Biochemist: The target is a thioredoxin family protein from Zunongwangia.

Target sequence: MSKFGELVGSNVPVLIDFYTEWNEASVKMHPILRDVASAIGDKAKVIKIDVDKNTQLAEALRVKGLPTLMIYKRGEMMWRKSGEQNAEAILSRLEEYA

Starting minibinder: DEDEDEEEAERLARALAASIINAFEDEPEADFDELIRVILMILYAEAGEGGFDRFLDFLREQDPEKAEEIERRIEELLANN

Computed backbone of the complex, before any changes:
């Protein structure tokens, strides 16, 4: 495995939340993801990406609806879903990939 | 099939390079480093090792001066693991 692959190949799942501060469903995810991060601990990483600041990244990944959640692990996209998600659904996915 | 995969990887690498260039010097250093890591993770997952080479080509093509600084920062992140 190359040095590049080793650097970006996470041992734990990485959850990415694509959000905006003006979208109600997106804003509702903030406390939900805080609860997810608290519950999952070091078994996953939670990252939030502001679409208004990262328009080209969102377009490149074809993010249409907000929020959009993605899970990556070991250099693969494992799961993607648009729309509000509850903490139990997210935790179930993260535990499946942990 | 292979032609579609190569075209999609190239499209993604080009867009990711543009995203980093647009964020350069517009974000606090810590937020920029996190964005780099996310972009490199996505690039590897979606476009593999060949995608990284294309990403570097697009950086240099789109903004040679920013590309030099961005590449230096990527090397630092790779070295620090």

Structural biologist: Every structure and outcome here is predicted rather than measured.

Biochemist: Binder L40, in helix 2, rests on target F4. What is the predicted impact of L40Y on binding strength?

Structural biologist: It decreases, so the starting design remains the running best. Tyrosine reaches target F4, L7 and V8, but binder M41 loses target Y72 and binder Y44 loses target G5. The larger ring may displace its neighbours.

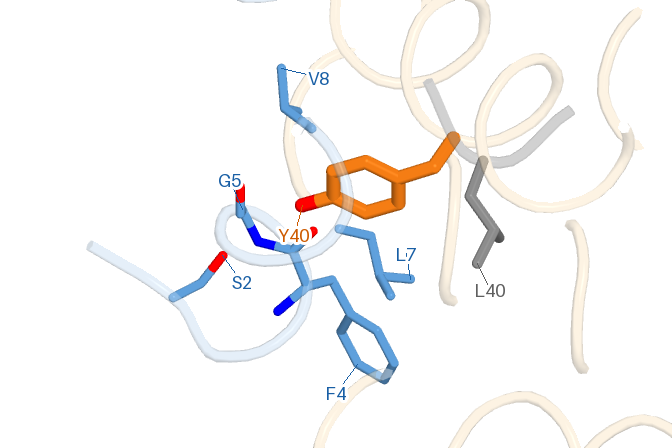
L40Y near target F4, L7 and V8, with the old side chain gray, the new orange and target residues blue. The close-ups each come from a single predicted structure, whose polar contacts are dashed; the discussion ignores those that don't recur across predictions.

Biochemist: Besides that leucine contact, binder Y44 covers target F4, G5, V8 and G75, and binder L77 grazes target L7. Is L40K+Y44H+L77I favourable or unfavourable?

Structural biologist: Strongly unfavourable in the prediction, and dropped. No reliable bound arrangement emerges. Polar groups probably suit this hydrophobic patch poorly, though no single mutation can be blamed.

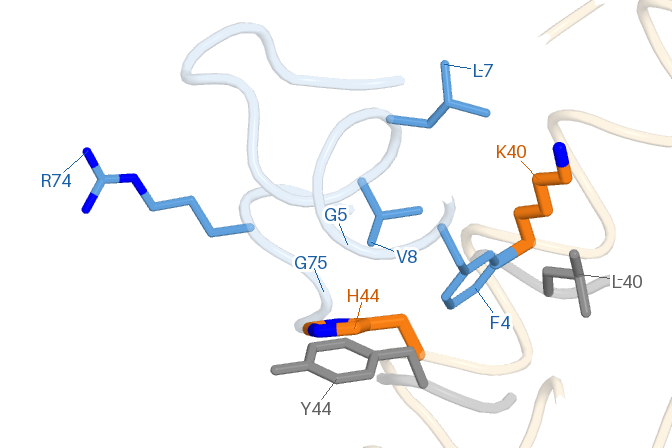
Y44H and L40K near target F4, G5, V8 and G75.

Biochemist: Binder F52, in helix 3, also meets target F4. Would F52Y hurt the grip?

Structural biologist: No, predicted binding holds steady, and phenylalanine stays. Tyrosine preserves the ring contact, which apparently suffices, although binder S19 loses its backbone hydrogen bond to target Q56.

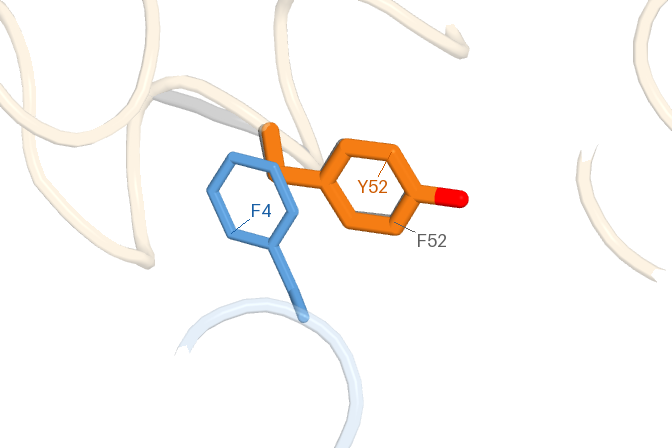
F52Y beside target F4.

Biochemist: Binder E34, in helix 2, just brushes target I47. How would you categorise E34K?

Structural biologist: Affinity-neutral as modelled, and not kept. Lysine finds no consistent partner, suggesting that charge matters little at this peripheral position.

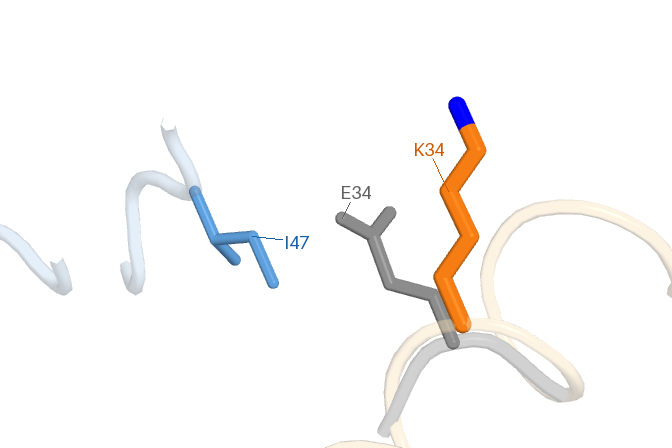
E34K beside target I47.

Biochemist: Binder L78, in helix 4, lies against target L7. Does L78M make a weaker binder?

Structural biologist: No, a stronger one by prediction, and it becomes the running best. Methionine touches target K3 and F4 as well as L7. Its longer, flexible chain seems to outweigh a lost hydrogen bond between binder E46 and target Y72.

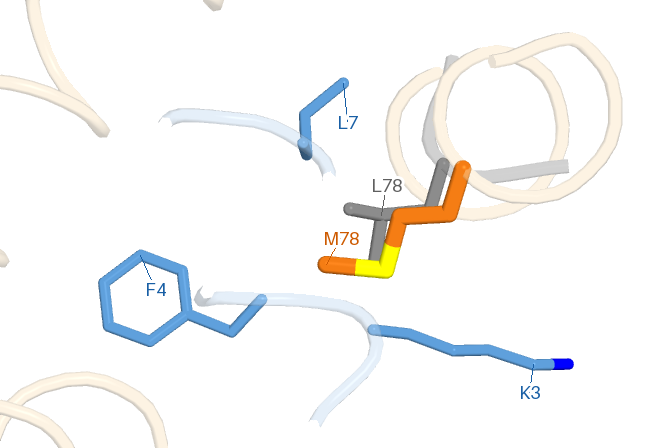
L78M with target K3, F4 and L7.

Biochemist: On that background, binder F52 still touches target F4. What affinity change is expected for F52Y?

Structural biologist: None to speak of, so it is left out. Tyrosine meets the same residue, and its hydroxyl appears to add nothing.

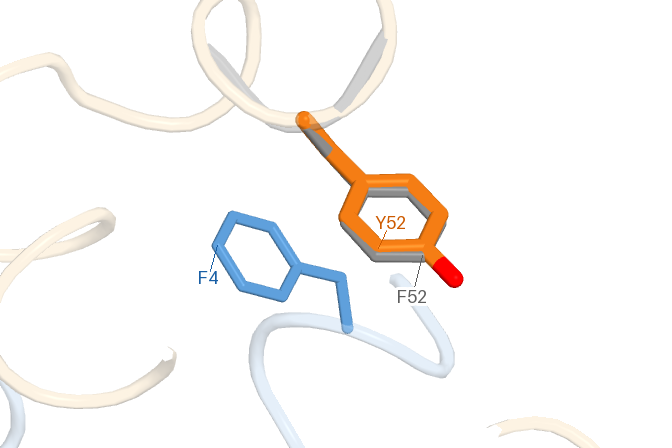
F52Y next to target F4.

Biochemist: Binder N22, in helix 1, hardly reaches target Q56. How does N22Q affect binding strength?

Structural biologist: Predicted strength increases, and the mutation joins the running best. Glutamine hydrogen-bonds to target T55 and to the backbone of both T55 and Q56. One extra methylene probably brings the amide within range.

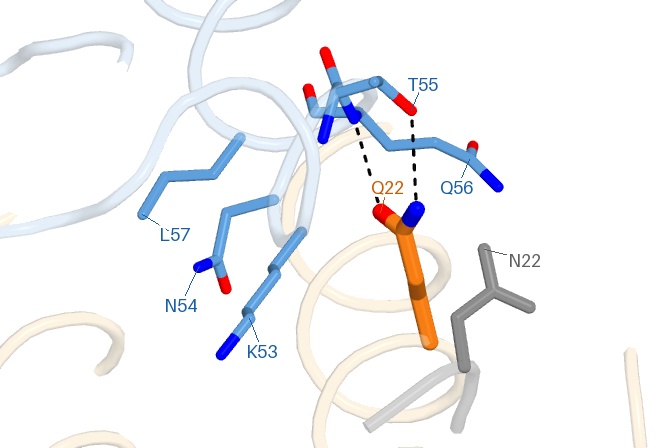
N22Q with target T55 and Q56.

Biochemist: Binder R11 hydrogen-bonds to the backbone of target A60, near the like charge of target R62. Binder A45 meets target Y72, G75 and E76, and binder M78 covers target K3, F4 and L7. Is R11L+A45Q+M78E favourable or unfavourable?

Structural biologist: Very unfavourable as computed, and discarded. The binder cannot be placed with confidence. A lost hydrogen bond, crowding at the alanine site and a charge against hydrophobic residues could each contribute.

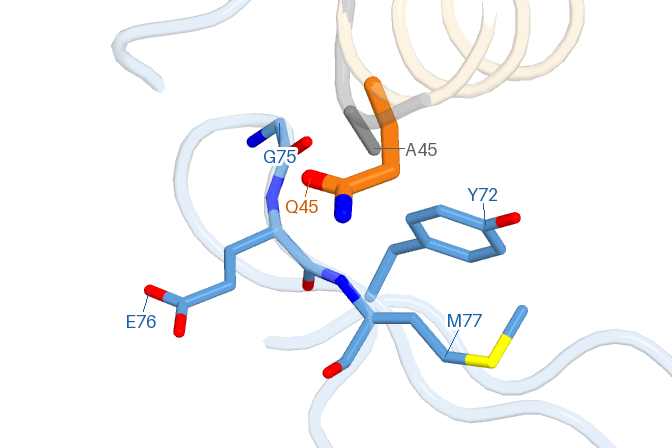
A45Q near target Y72, G75 and E76.

Biochemist: Binder Q22 hydrogen-bonds to target T55 and Q56. Would Q22E loosen the grip?

Structural biologist: No, binding is expected to hold, and glutamine stays. Glutamate bonds to target T55 and the Q56 backbone while resting against Q56, so reach may matter more than charge.

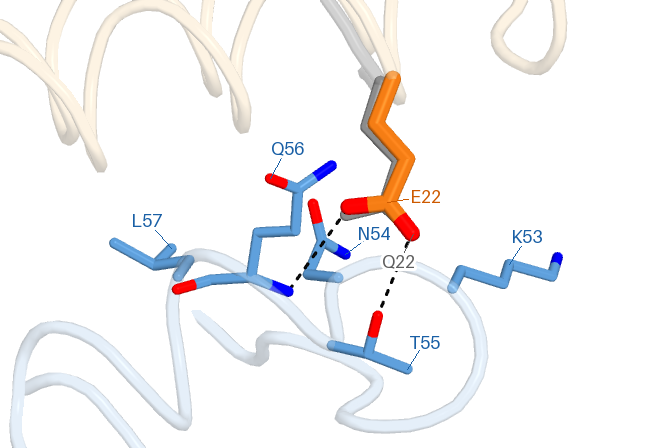
Q22E with target T55 and Q56.

Biochemist: Binder V38, I39 and L77 sit against target I47, L57 and L7, respectively. Which category fits V38A+I39M+L77M?

Structural biologist: Affinity-enhancing in the prediction, so all three carry forward. Binder A38 and M77 keep those partners, while M39 only skims target I49, N54 and L57. In helix 1, L12 gains target L61 and A15 gains target Q56 and L57, though some other contacts with target A60 and Q56 disappear. The helices may settle differently, but no one mutation can take the credit.

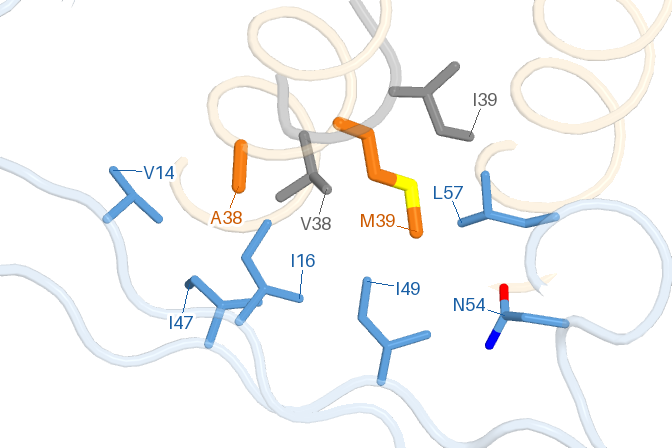
V38A and I39M near target I47, I49 and L57.

Biochemist: Binder I42, in helix 2, nestles among target I16, L61 and Y72. Does I42E weaken binding?

Structural biologist: Yes, predicted binding is far weaker, so isoleucine stays. There is no dependable model of the complex, probably because burying a carboxylate among hydrophobic side chains is costly.

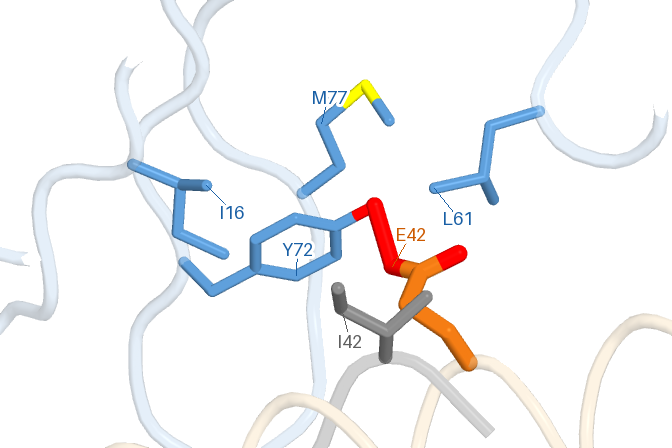
I42E among target I16, L61 and Y72.

Biochemist: In the running best, binder F52 remains against target F4. What affinity change is expected from F52Y now?

Structural biologist: Essentially none, and it is not adopted. The contact persists, so either aromatic ring seems adequate.

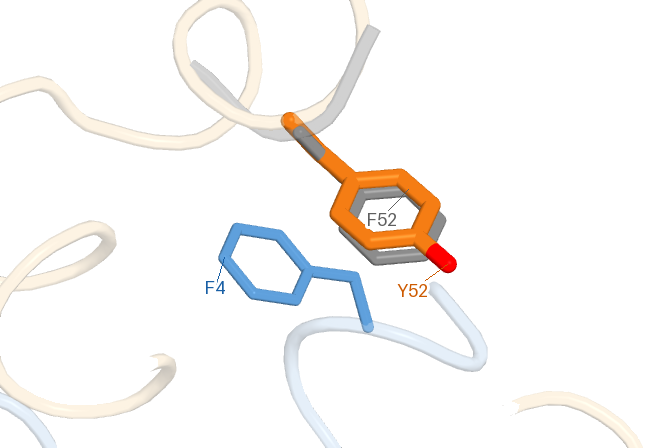
F52Y alongside target F4.

Biochemist: Besides that ring contact, binder E34 grazes target K45 and I47, while binder E46 touches target L61 and again hydrogen-bonds to target Y72. What is the impact of E34K+E46K+F52S?

Structural biologist: Computed binding strength falls sharply, and the set is rejected. Binder K34, K46 and S52 touch target I47, L61 and F4, respectively, but the hydrogen bonds to target Y72 and S2 vanish, and binder Y44 loses target F4 and G5. E34K alone looks neutral on an earlier background, which casts suspicion on the other two.

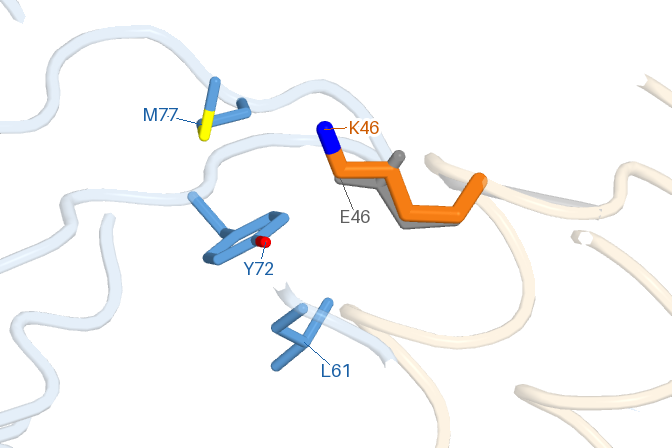
E46K near target L61 and Y72.

Biochemist: Binder A18, in helix 1, lightly touches target Q56. Is A18V favourable or unfavourable?

Structural biologist: Neither; it looks neutral in the prediction, and alanine stays. Valine makes the same marginal contact, so its bulk seems to go unused.

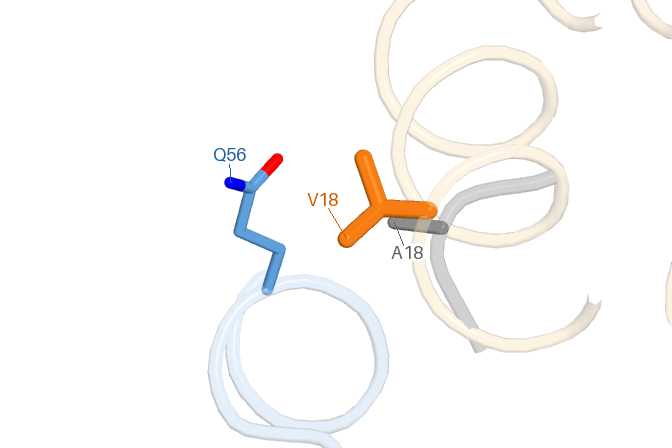
A18V beside target Q56.

Biochemist: Binder E8, in helix 1, forms a salt bridge with target R62. Would E8R hurt the grip?

Structural biologist: No, modelled binding holds steady, and glutamate stays. Arginine puts like charges together, and a few helix 2 contacts shift. The contacts don't explain this tolerance, though solvent might screen the charges.

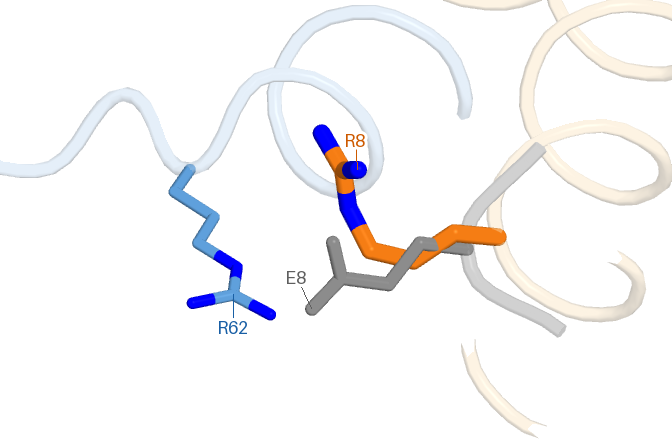
E8R beside target R62.

Biochemist: Binder A15 meets target Q56 and L57, binder R37 hydrogen-bonds to the backbone of target L7, and binder I42 contacts target I16, L61 and Y72. How would you categorise A15S+R37W+I42K?

Structural biologist: Strongly affinity-reducing by prediction, and not retained. No convincing docked structure results. A buried lysine is a plausible cause, echoing I42E, but its effect is not isolated.

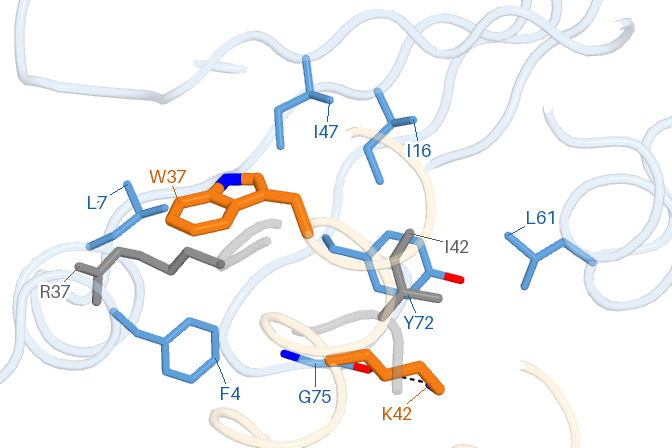
I42K and R37W near target L7, I16, L61 and Y72.

Biochemist: Near that arginine in helix 2, binder L35 brushes target I47 and I49, and binder M41 lies on target V8, V14 and Y72. Does L35F+R37Y+M41A make a weaker binder?

Structural biologist: No, a stronger one as modelled, and it becomes the running best. Binder F35 settles onto target I47 and I49. Binder Y37 spans target L7, V8, N11, V14 and K45 and hydrogen-bonds to the V8 backbone, while A41 scarcely reaches methionine's former partners. Binder N81 also gains a hydrogen bond to target S10. The rings may fill out the surface while alanine makes room, though their contributions cannot be separated.

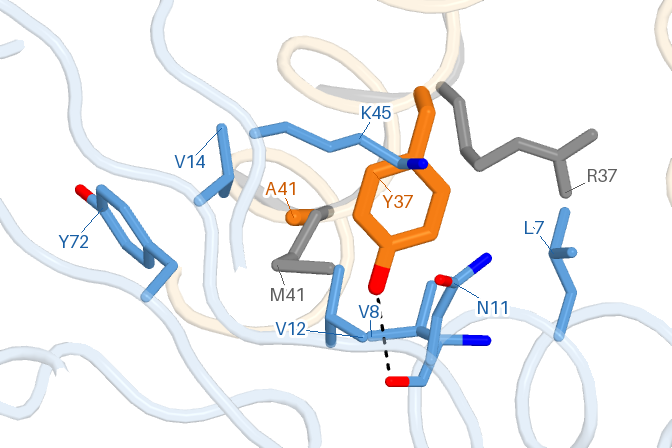
R37Y and M41A near target L7, V8, V14 and Y72.

Biochemist: Binder E8 still pairs with target R62. What affinity change is expected for E8R on this background?

Structural biologist: None of note, so the running best stands. Like charges again replace the salt bridge, suggesting that this pair contributes little.

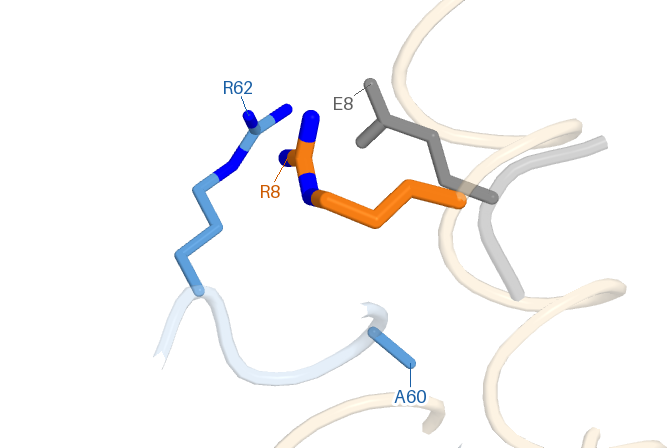
E8R near target A60 and R62.

Biochemist: Binder L16 touches target L57, binder Y44 covers target F4, G5, V8 and G75, and binder E46 meets target L61 and hydrogen-bonds to target Y72. How does L16F+Y44R+E46D affect binding strength?

Structural biologist: Predicted strength drops steeply, and the set is left out. Phenylalanine keeps target L57. Arginine gains a hydrogen bond to the backbone of target R74 but loses G5, and aspartate keeps the bond to target Y72 but loses L61. Contacts with target S10 and N11 also go. Trading a ring for a charge beside target F4 may be costly, as may shortening the acid.

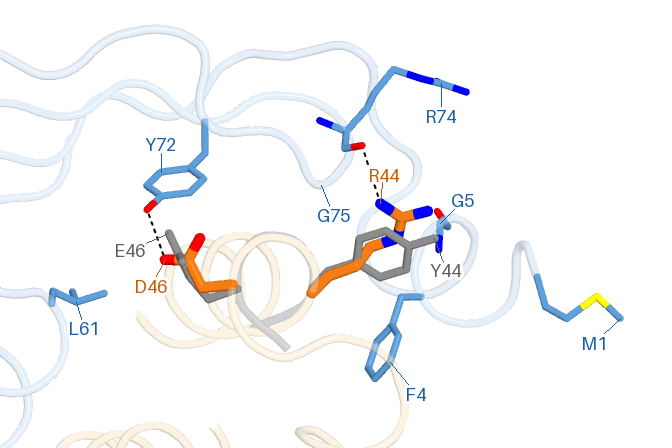
Y44R and E46D near target F4, L61, Y72 and R74.

Biochemist: Which design is best overall?

Structural biologist: The one carrying N22Q+L35F+R37Y+V38A+I39M+M41A+L77M+L78M. It is predicted to bind far better than the start, with a confidently modelled interface.

Its sequence: DEDEDEEEAERLARALAASIIQAFEDEPEADFDEFIYAMLAILYAEAGEGGFDRFLDFLREQDPEKAEEIERRIEEMMANN

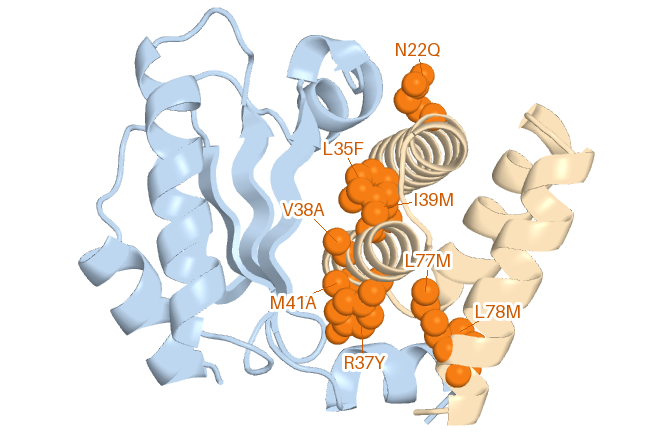
The whole final complex, with the target pale blue, the binder pale orange and side chains that differ from the start as orange spheres.

Biochemist: What does this target want from a binder?

Structural biologist: The predictions favour broad hydrophobic coverage, led by helix 2. Binder I42 sits among target I16, L61 and Y72, while binder L40, L43, Y44 and F52 surround target F4. Either phenylalanine or tyrosine serves at binder position 52, but leucine beats tyrosine at 40. Methionine at 78 extends coverage across target K3, F4 and L7. Aromatics at binder positions 35 and 37 with alanine at 41 are favoured as a group, as is alanine at 38 with methionines at 39 and 77.

At the polar edge, binder E46 and E49 hydrogen-bond to target Y72 and S2. Glutamine or glutamate suits binder position 22 when tried, although that position is not among the final design's main contacts.

The predictions argue against a charge at binder position 42 and, less directly because those mutations come in groups, at 40, 44 and 78. Charge reversals at 8 and 34, or valine at 18, make little predicted difference on their own.